# Designing a minibinder for a uracil-DNA glycosylase-like protein

The target is a uracil-DNA glycosylase-like domain-containing protein from Bacillota.

Target sequence: MSRIQTSAAVEKHSIPPFFGDDSQILILGSFPSVKSRESGFYYGHPQNRFWRVLSSVFDAPLPQTIEQKQEFLRTRHIALWDVAAECSIRGSADSSISAVTANDIAPLLRSTQIKAVFLNGQTAQKLFRKYLSEETAKFGCTVTALPSTSPANASYSLEKLAAEWGSAIRTVLMI

Starting binder sequence: EPISPEEFFEEFMANNKPTPDNIFELFKKFEREFRKYFKAHGVDEDVIDILLEFFFEDFLAYAAQ

The two are predicted to dock like this:
Amino acid sequence: MSRIQTSAAVEKHSIPPFFGDDSQILILGSFPSVKSRESGFYYGHPQNRFWRVLSSVFDAPLPQTIEQKQEFLRTRHIALWDVAAECSIRGSADSSISAVTANDIAPLLRSTQIKAVFLNGQTAQKLFRKYLSEETAKFGCTVTALPSTSPANASYSLEKLAAEWGSAIRTVLMI
Amino acid sequence: EPISPEEFFEEFMANNKPTPDNIFELFKKFEREFRKYFKAHGVDEDVIDILLEFFFEDFLAYAAQ
């Protein structure tokens, strides 16, 4: 049931960034979900609306397999990663230590054509602002926070998500 | 000594039964209590934010029973 242990637990990001040399958009979440880590690719929880949102934005069939998802992203110049590389909790009340270690996205930005960073949800936005925004600003990328595709974001229907995500994506891709 | 996030979750569930009708309001209550407790025990707020995202999946599982 529980995915995070209390005293000496370290949760490591288990999914490599997905990108190609011609990526133009980088979408960052906070940290991969249990379902994503179990399935081996991003946004693997069946109730997360990420893939349905993208399918709607691009008027394309919903990708089902990891291979289909990768091809979907590759042909549309979209890269995926997360802000946090590790998340840990350690110790008792008197010795409790907790930390987030952020991914270094600069090598990714240098090796691609990424010109826009989209932050999927408020946690990704907070972590990005704290850990990555200063370094990212050096690359001249636009940074846009978008409403979370998580089912926890109950105020957003699929239609509203697709409208906001679509507006941002079409602006960058000129489509 | 603070209890673990998992123990906190289990104690919360023992006293609060999620249903499809109350799941989002109950998660808001959990979030407030979880954050208050772990902040008081020195847990980094960034870690708390990530943990809360994980526990929402567990809430969905409970509500489906």

All structures and effects on binding described here are computed, not measured.

## The central helix and its flanks

What does S4->Q + I50->W + E57->V + L60->V do to the starting binder? Its I50 sits against target F31, C87 and L127, while its S4, E57 and L60 touch target T6, H45 and Q47, respectively.

Prediction: Computed binding goes down sharply, and no reliable pose emerges. Tryptophan may be too bulky for the isoleucine's site, though any of the substitutions could contribute. The start remains the incumbent, the best design so far, on which each new design is built.

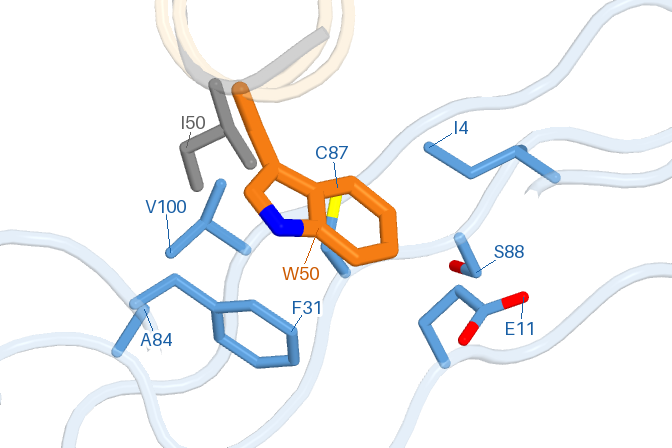
I50->W is overlaid on the earlier pose near target F31, C87 and V100, with the old side chain gray, the new one orange and target residues blue. Here and below, any dashes link polar atoms that lie close in one sampled model; the discussion ignores those that don't recur across predictions.

How does E6->I + F24->L + F56->Q + L60->I fare? Binder F24 and F56 together cover the target loop residues P151, A152 and A154. Binder L60 meets target Q47, and binder E6 grazes the target's N-terminus.

Prediction: The calculation strongly disfavors it. The binder shifts, and of the new residues only I60 holds a contact, with target A152. Removing both aromatic rings plausibly releases the loop.

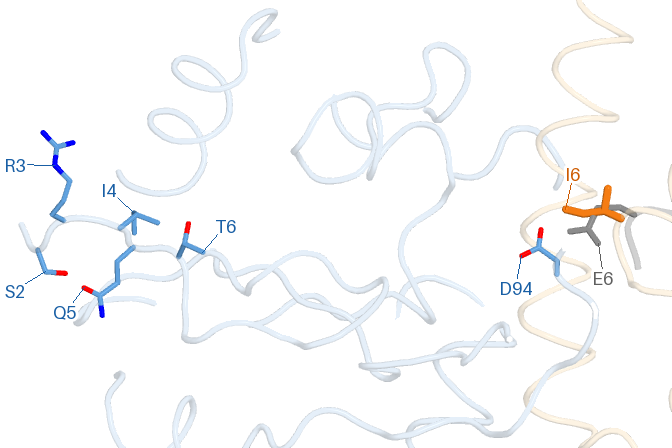
E6->I is shown near target S2, R3, I4 and T6.

What follows from F24->I + L51->G? Binder F24 lies on target A152 and A154, and binder L51 on target I4 and I89.

Prediction: The pair is expected to reduce affinity. Binder I24 reaches only target A154, and binder G51 hardly meets target I89. Both give up nonpolar surface, so either could be responsible.

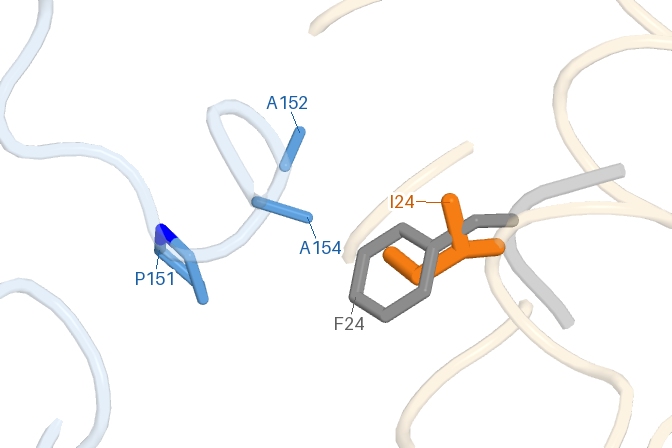
F24->I is shown beside target P151, A152 and A154.

What about D46->G + F56->W? Binder D46 forms a salt bridge with target K130, hydrogen-bonds to target Y131 and rests on target V100 and L127. Binder F56 covers target P151 and A152.

Prediction: This is predicted to be severely damaging, and the binder cannot be placed with confidence. Glycine removes the carboxylate and tends to loosen helices, a likely cost, although the larger ring at binder position 56 may also matter.

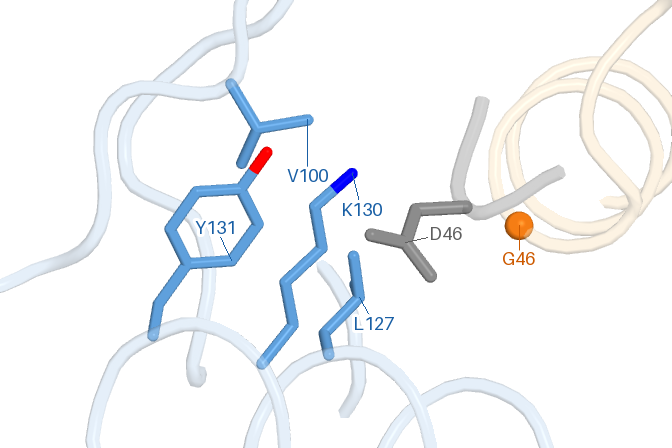
D46->G is shown with target V100, L127, K130 and Y131.

## Charged and polar contacts

Does I23->L + A61->E matter, when neither original residue has a steady contact with the target?

Prediction: Computed binding goes up, and this design becomes the incumbent. Binder E61 forms salt bridges with target R3 and K35, while binder V43 takes over from binder L51 against target I89. Since L23 still makes no steady contact, the charge pairing is the likelier explanation, but it is not tested alone.

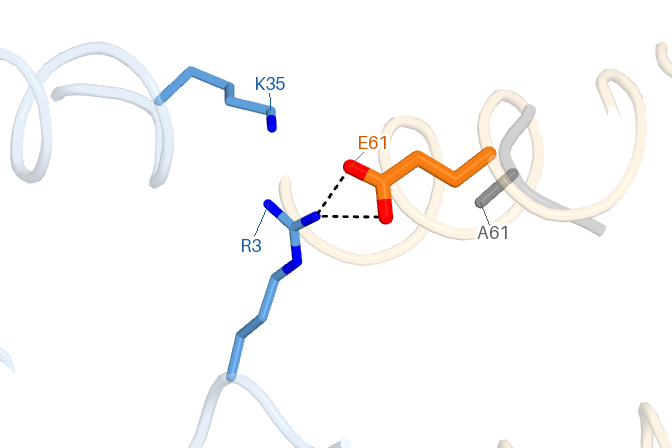
A61->E is shown with target R3 and K35.

What happens with D44->N + D46->N + D49->E + L60->F? The backbone of binder D44 hydrogen-bonds to target S98, and binder D46 pairs with target K130. Binder D49 skims target T123 and K126, and binder L60 touches target Q47 and P151.

Prediction: Affinity is expected to fall greatly, and no dependable pose is found. Asparagine keeps aspartate's size without its charge, so loss of the salt bridge to target K130 is one possible cause.

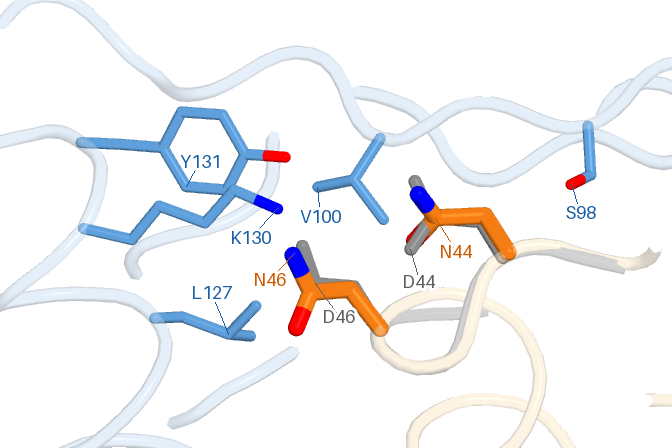
D46->N + D44->N is overlaid on the earlier pose near target S98, K130 and Y131.

How does E6->D + D44->S + F54->Q + F56->E compare? Binder E6 touches target S2, and binder D44 bonds to target S98. Binder F54 lies on target I4 and F31, and binder F56 on target P151 and A152.

Prediction: The set is predicted to be tolerated, with no clear gain, so the incumbent stays. Binder D6 forms a salt bridge with target R90. Binder S44 and Q54 hydrogen-bond to the backbones of target S98 and P32, and binder E56 bonds to target S150. These polar contacts may offset the lost nonpolar packing.

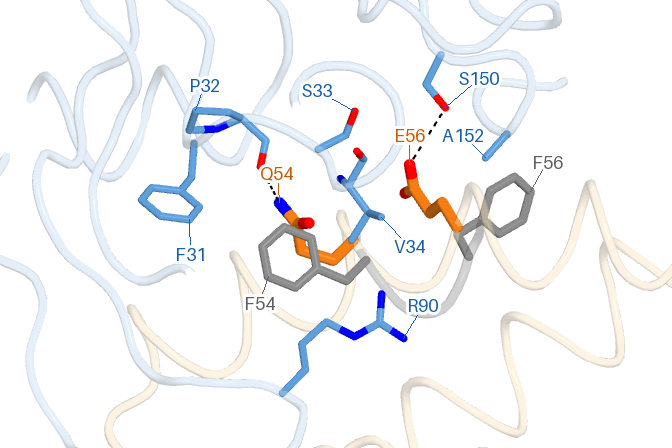
F54->Q + F56->E is shown with target P32, R90, S150 and A152.

What does E6->D + D58->L do? Binder E6 meets target S2, and binder D58 forms a salt bridge with target R3.

Prediction: Computed binding drops steeply. The pose moves, binder L58 has no lasting partner, and binder D6 only brushes target C87. Because E6->D appears in the tolerated design above, the lost bridge is the stronger suspect.

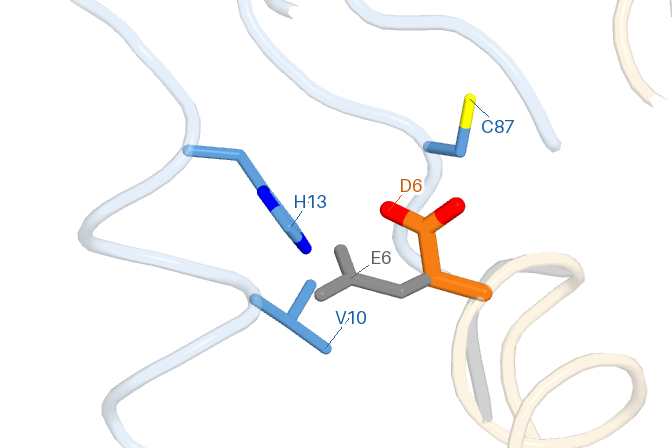
E6->D is shown near target V10, H13 and C87, with the old binder overlaid on the new pose.

## Around target S30 and F31

What comes of E53->W + F56->H? Binder E53 hydrogen-bonds to target S30 and T123, while binder F56 rests on target P151 and A152.

Prediction: The pair is heavily disfavored by the calculation. Binder W53 lies against target F31 and S150 and bonds to the F31 backbone, while binder H56 scarcely reaches target S150. These contacts apparently cannot replace the glutamate's hydrogen bonds and the phenylalanine's packing.

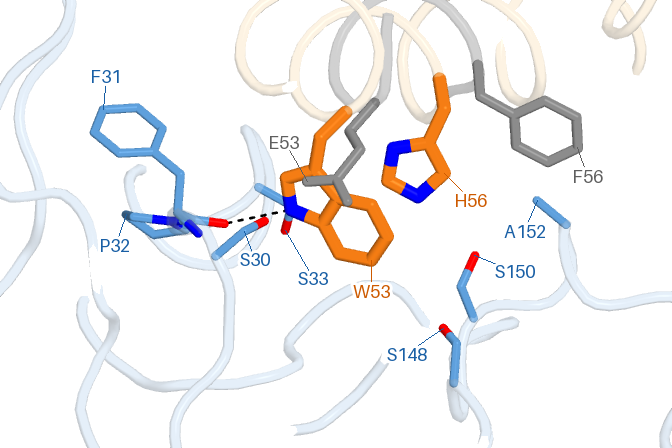
E53->W + F56->H is shown with target S30, F31, S150 and A152.

How do the smaller side chains of I50->V + E53->S perform? Binder I50 touches target F31, C87 and L127, and binder E53 links target S30 and T123.

Prediction: Computed binding goes down. Binder V50 keeps target F31 and C87 but loses L127, and binder S53 only grazes target S30. Reach probably matters at one or both positions.

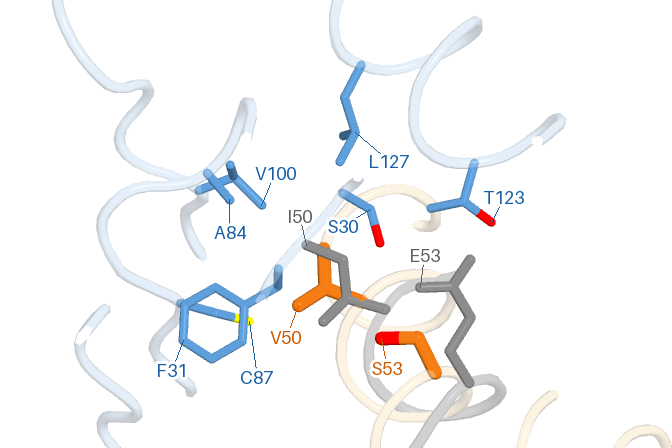
I50->V + E53->S is shown with target S30, F31, C87, T123 and L127.

What is the effect of E6->Q + F24->N + E45->W + I50->Q? Binder E6 touches target S2, binder F24 covers target A152 and A154, and binder I50 occupies the site by target F31. Binder E45 has no steady partner.

Prediction: The combination is expected to reduce affinity greatly and yields no trustworthy pose. Polar amides at two nonpolar contacts offer a plausible reason.

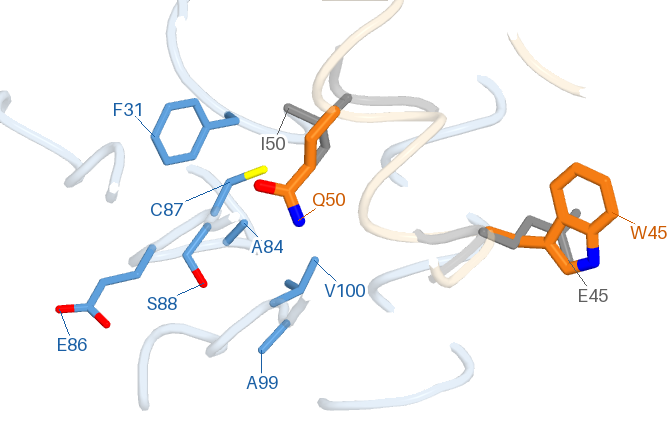
I50->Q + E45->W is overlaid on the earlier pose near target F31, C87 and V100.

## The binder's N-terminus and the target's loops

What changes with S4->A + E45->Q? Binder S4 rests on target T6, while binder E45 makes no regular contact.

Prediction: Computed binding is essentially unchanged, and the incumbent is kept. Binder A4 still meets target T6, and binder Q45 brushes target K126. Neither the serine's hydroxyl nor the glutamate's charge seems essential.

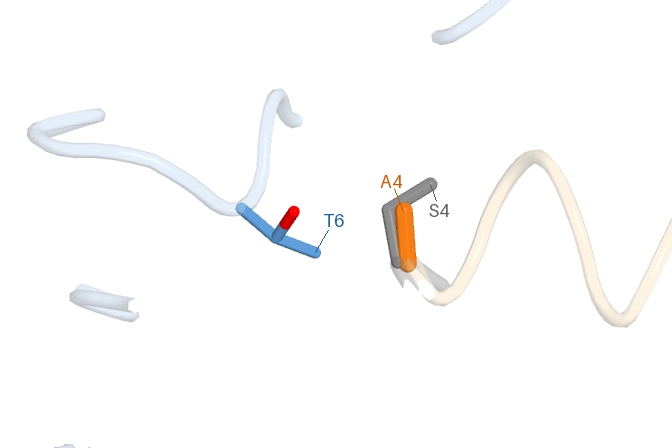
S4->A is shown beside target T6.

Where does F24->L + V43->N lead? Binder F24 contacts target A152 and A154, and binder V43 contacts target I89.

Prediction: It is predicted to be highly damaging. Binder N43 keeps target I89 and adds hydrogen bonds to target S98 and the R90 backbone, but binder L24 only skims the loop around target A152. Leucine may cover that loop less well than a flat ring, and shielding asparagine from water may carry its own cost.

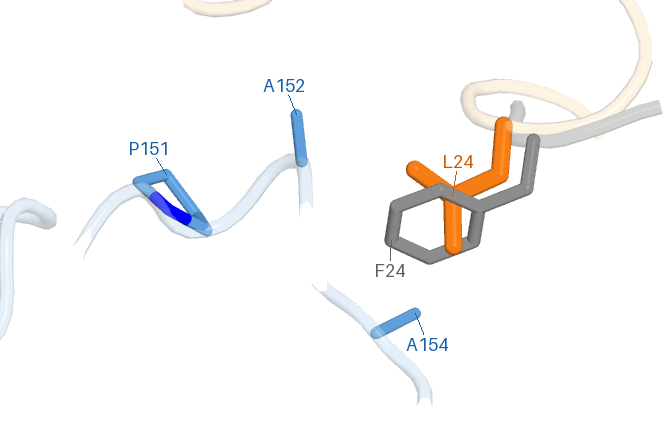
F24->L is shown with target P151, A152 and A154.

And P2->W + F24->H? Binder P2 lightly touches target S96, while binder F24 lies on target A152 and A154.

Prediction: The pair is expected to enhance affinity, and both substitutions enter the incumbent. Binder W2 settles against target I89, and binder H24 keeps both alanine contacts, although binder L51 and F54 let go of target I4. Tryptophan probably adds useful nonpolar surface while histidine preserves a flat ring on the loop, but their effects cannot be separated.

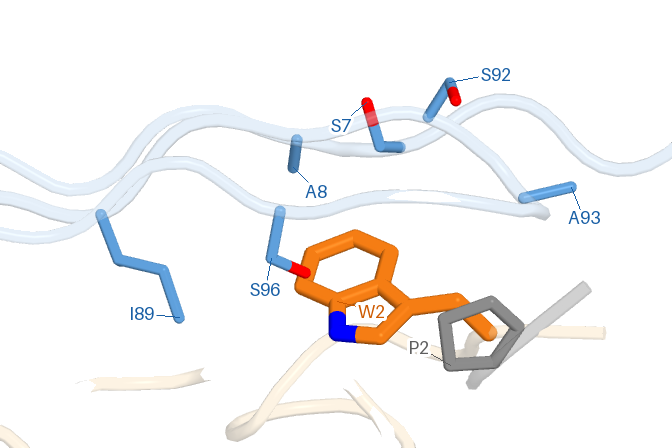
P2->W is shown near target I89, A93 and S96.

How does E1->D + E6->K + V43->L + F56->M turn out? Binder E1 and E6 have no stable contacts in this incumbent. Binder V43 touches target I89, and binder F56 touches target P151 and A152.

Prediction: The calculation disfavors it by a wide margin. Binder D1 stays free, binder K6 meets target S2, and binder L43 keeps target I89. Binder M56 retains only target A152, and binder H41 and L60 lose target S96 and Q47, respectively. These modest changes do not clearly explain so large a drop.

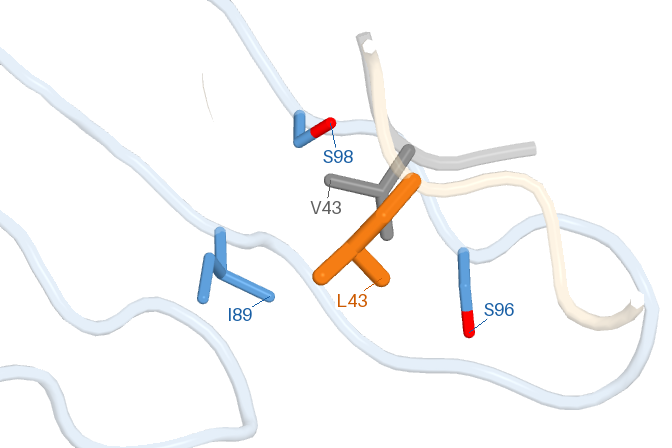
V43->L is shown with target I89, S96 and S98.

## Along the binder's third helix

What results from E7->H + D46->E + I50->K + E61->H? Binder D46 pairs with target K130, and binder I50 sits among target F31, C87 and L127. Binder E61 now only grazes target K35 and H45, and binder E7 has no steady partner.

Prediction: Computed binding falls sharply, with no convincing pose. Lysine brings a charge to a nonpolar site, and the longer acid at binder position 46 may fit poorly, but neither explanation is isolated.

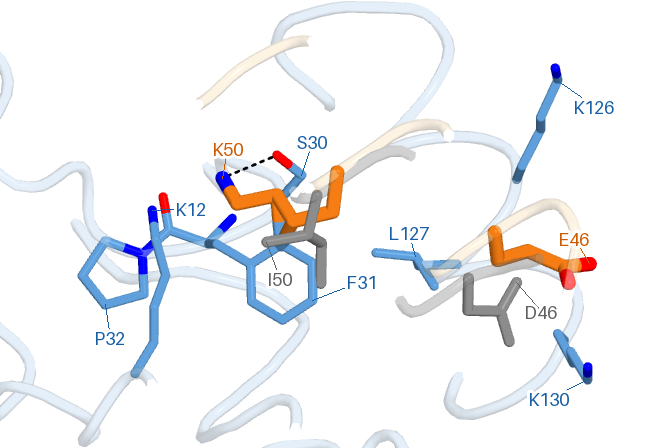
I50->K + D46->E is shown with target F31, L127 and K130.

What does I3->L + P20->E + F38->M + F54->Q bring? Of these binder residues, only F54 has a steady contact, with target F31.

Prediction: The set is predicted to be advantageous, and all four substitutions are carried forward. Binder Q54 hydrogen-bonds to target R37 and the backbone of target P32, while binder P5, V47 and L51 gain target V10, I89 and K12, respectively. An amide appears to suit this polar edge. Still, F54->Q also occurs in an earlier design with no net gain, and the other three substitutions may help without contacting the target.

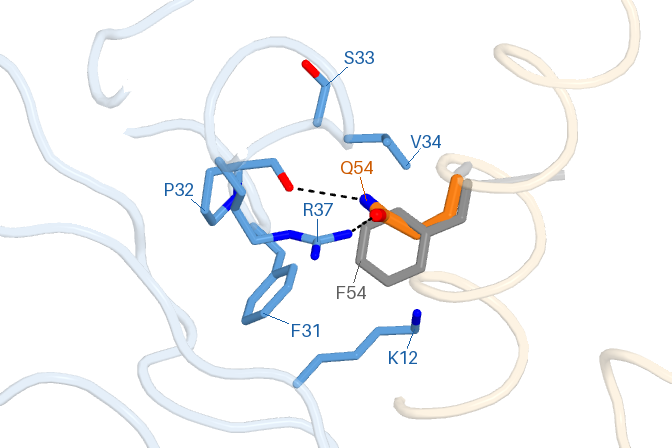
F54->Q is shown with target F31, P32 and R37.

What happens with D46->P + E53->D? Binder D46 engages target V100, L127, K130 and Y131, and binder E53 bonds to target S30 and T123.

Prediction: The pair is expected to reduce affinity, so the incumbent stands. Binder P46 only brushes its neighbors, losing the salt bridge and hydrogen bond. The shorter D53 bonds to target T123 alone, and binder Q54 loses target R37. The thinner polar network is the likely cause.

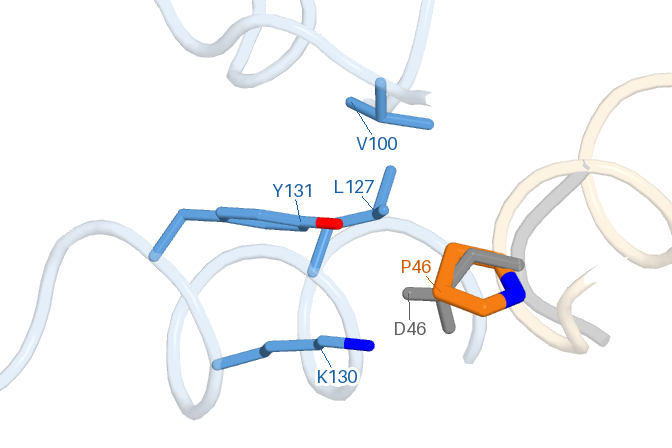
D46->P is shown with target V100, L127, K130 and Y131.

## The whole interface

The best design overall carries P2->W + I3->L + P20->E + I23->L + F24->H + F38->M + F54->Q + A61->E. The calculation favors it greatly over the start and models its interface with confidence.

Final binder sequence: EWLSPEEFFEEFMANNKPTEDNLHELFKKFEREFRKYMKAHGVDEDVIDILLEQFFEDFLEYAAQ

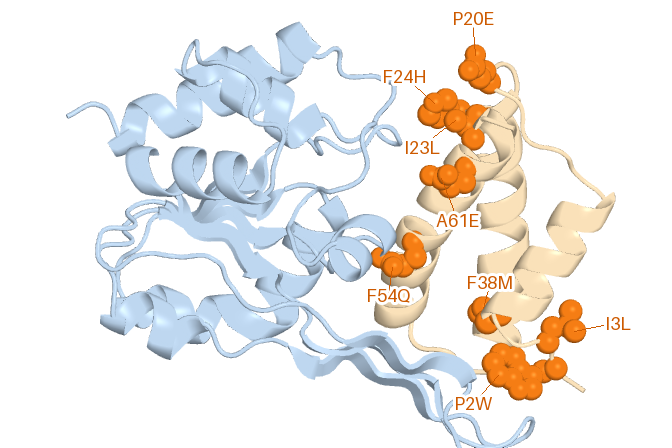
The final complex shows the target in pale blue and the binder in pale orange, with side chains that differ from the start as orange spheres.

What does this target want from a binder? Since every design combines substitutions, the preferences are inferred. The predictions favor a third helix with aspartate at 46 for target K130 and Y131, isoleucine at 50 for target F31, C87 and L127, and glutamate at 53 to span target S30 and T123. They also favor designs with glutamine at binder position 54, facing target P32 and R37, and glutamate at 61, which first pairs with target R3 and K35 but ends up bonded to target H45.

On the flanks, the predictions favor flat rings, binder H24 and F56, over the target loop from P151 to A154, and nonpolar binder W2 and V43 against target I89. Glutamate at binder position 56 is tolerated in one combination, where it gains a hydrogen bond.

The predictions disfavor designs that replace binder D46, resize I50 or make it polar, shorten or enlarge E53, remove the ring at 24, or trade D58 for leucine. New contacts elsewhere do not make up for those changes in any design modelled here.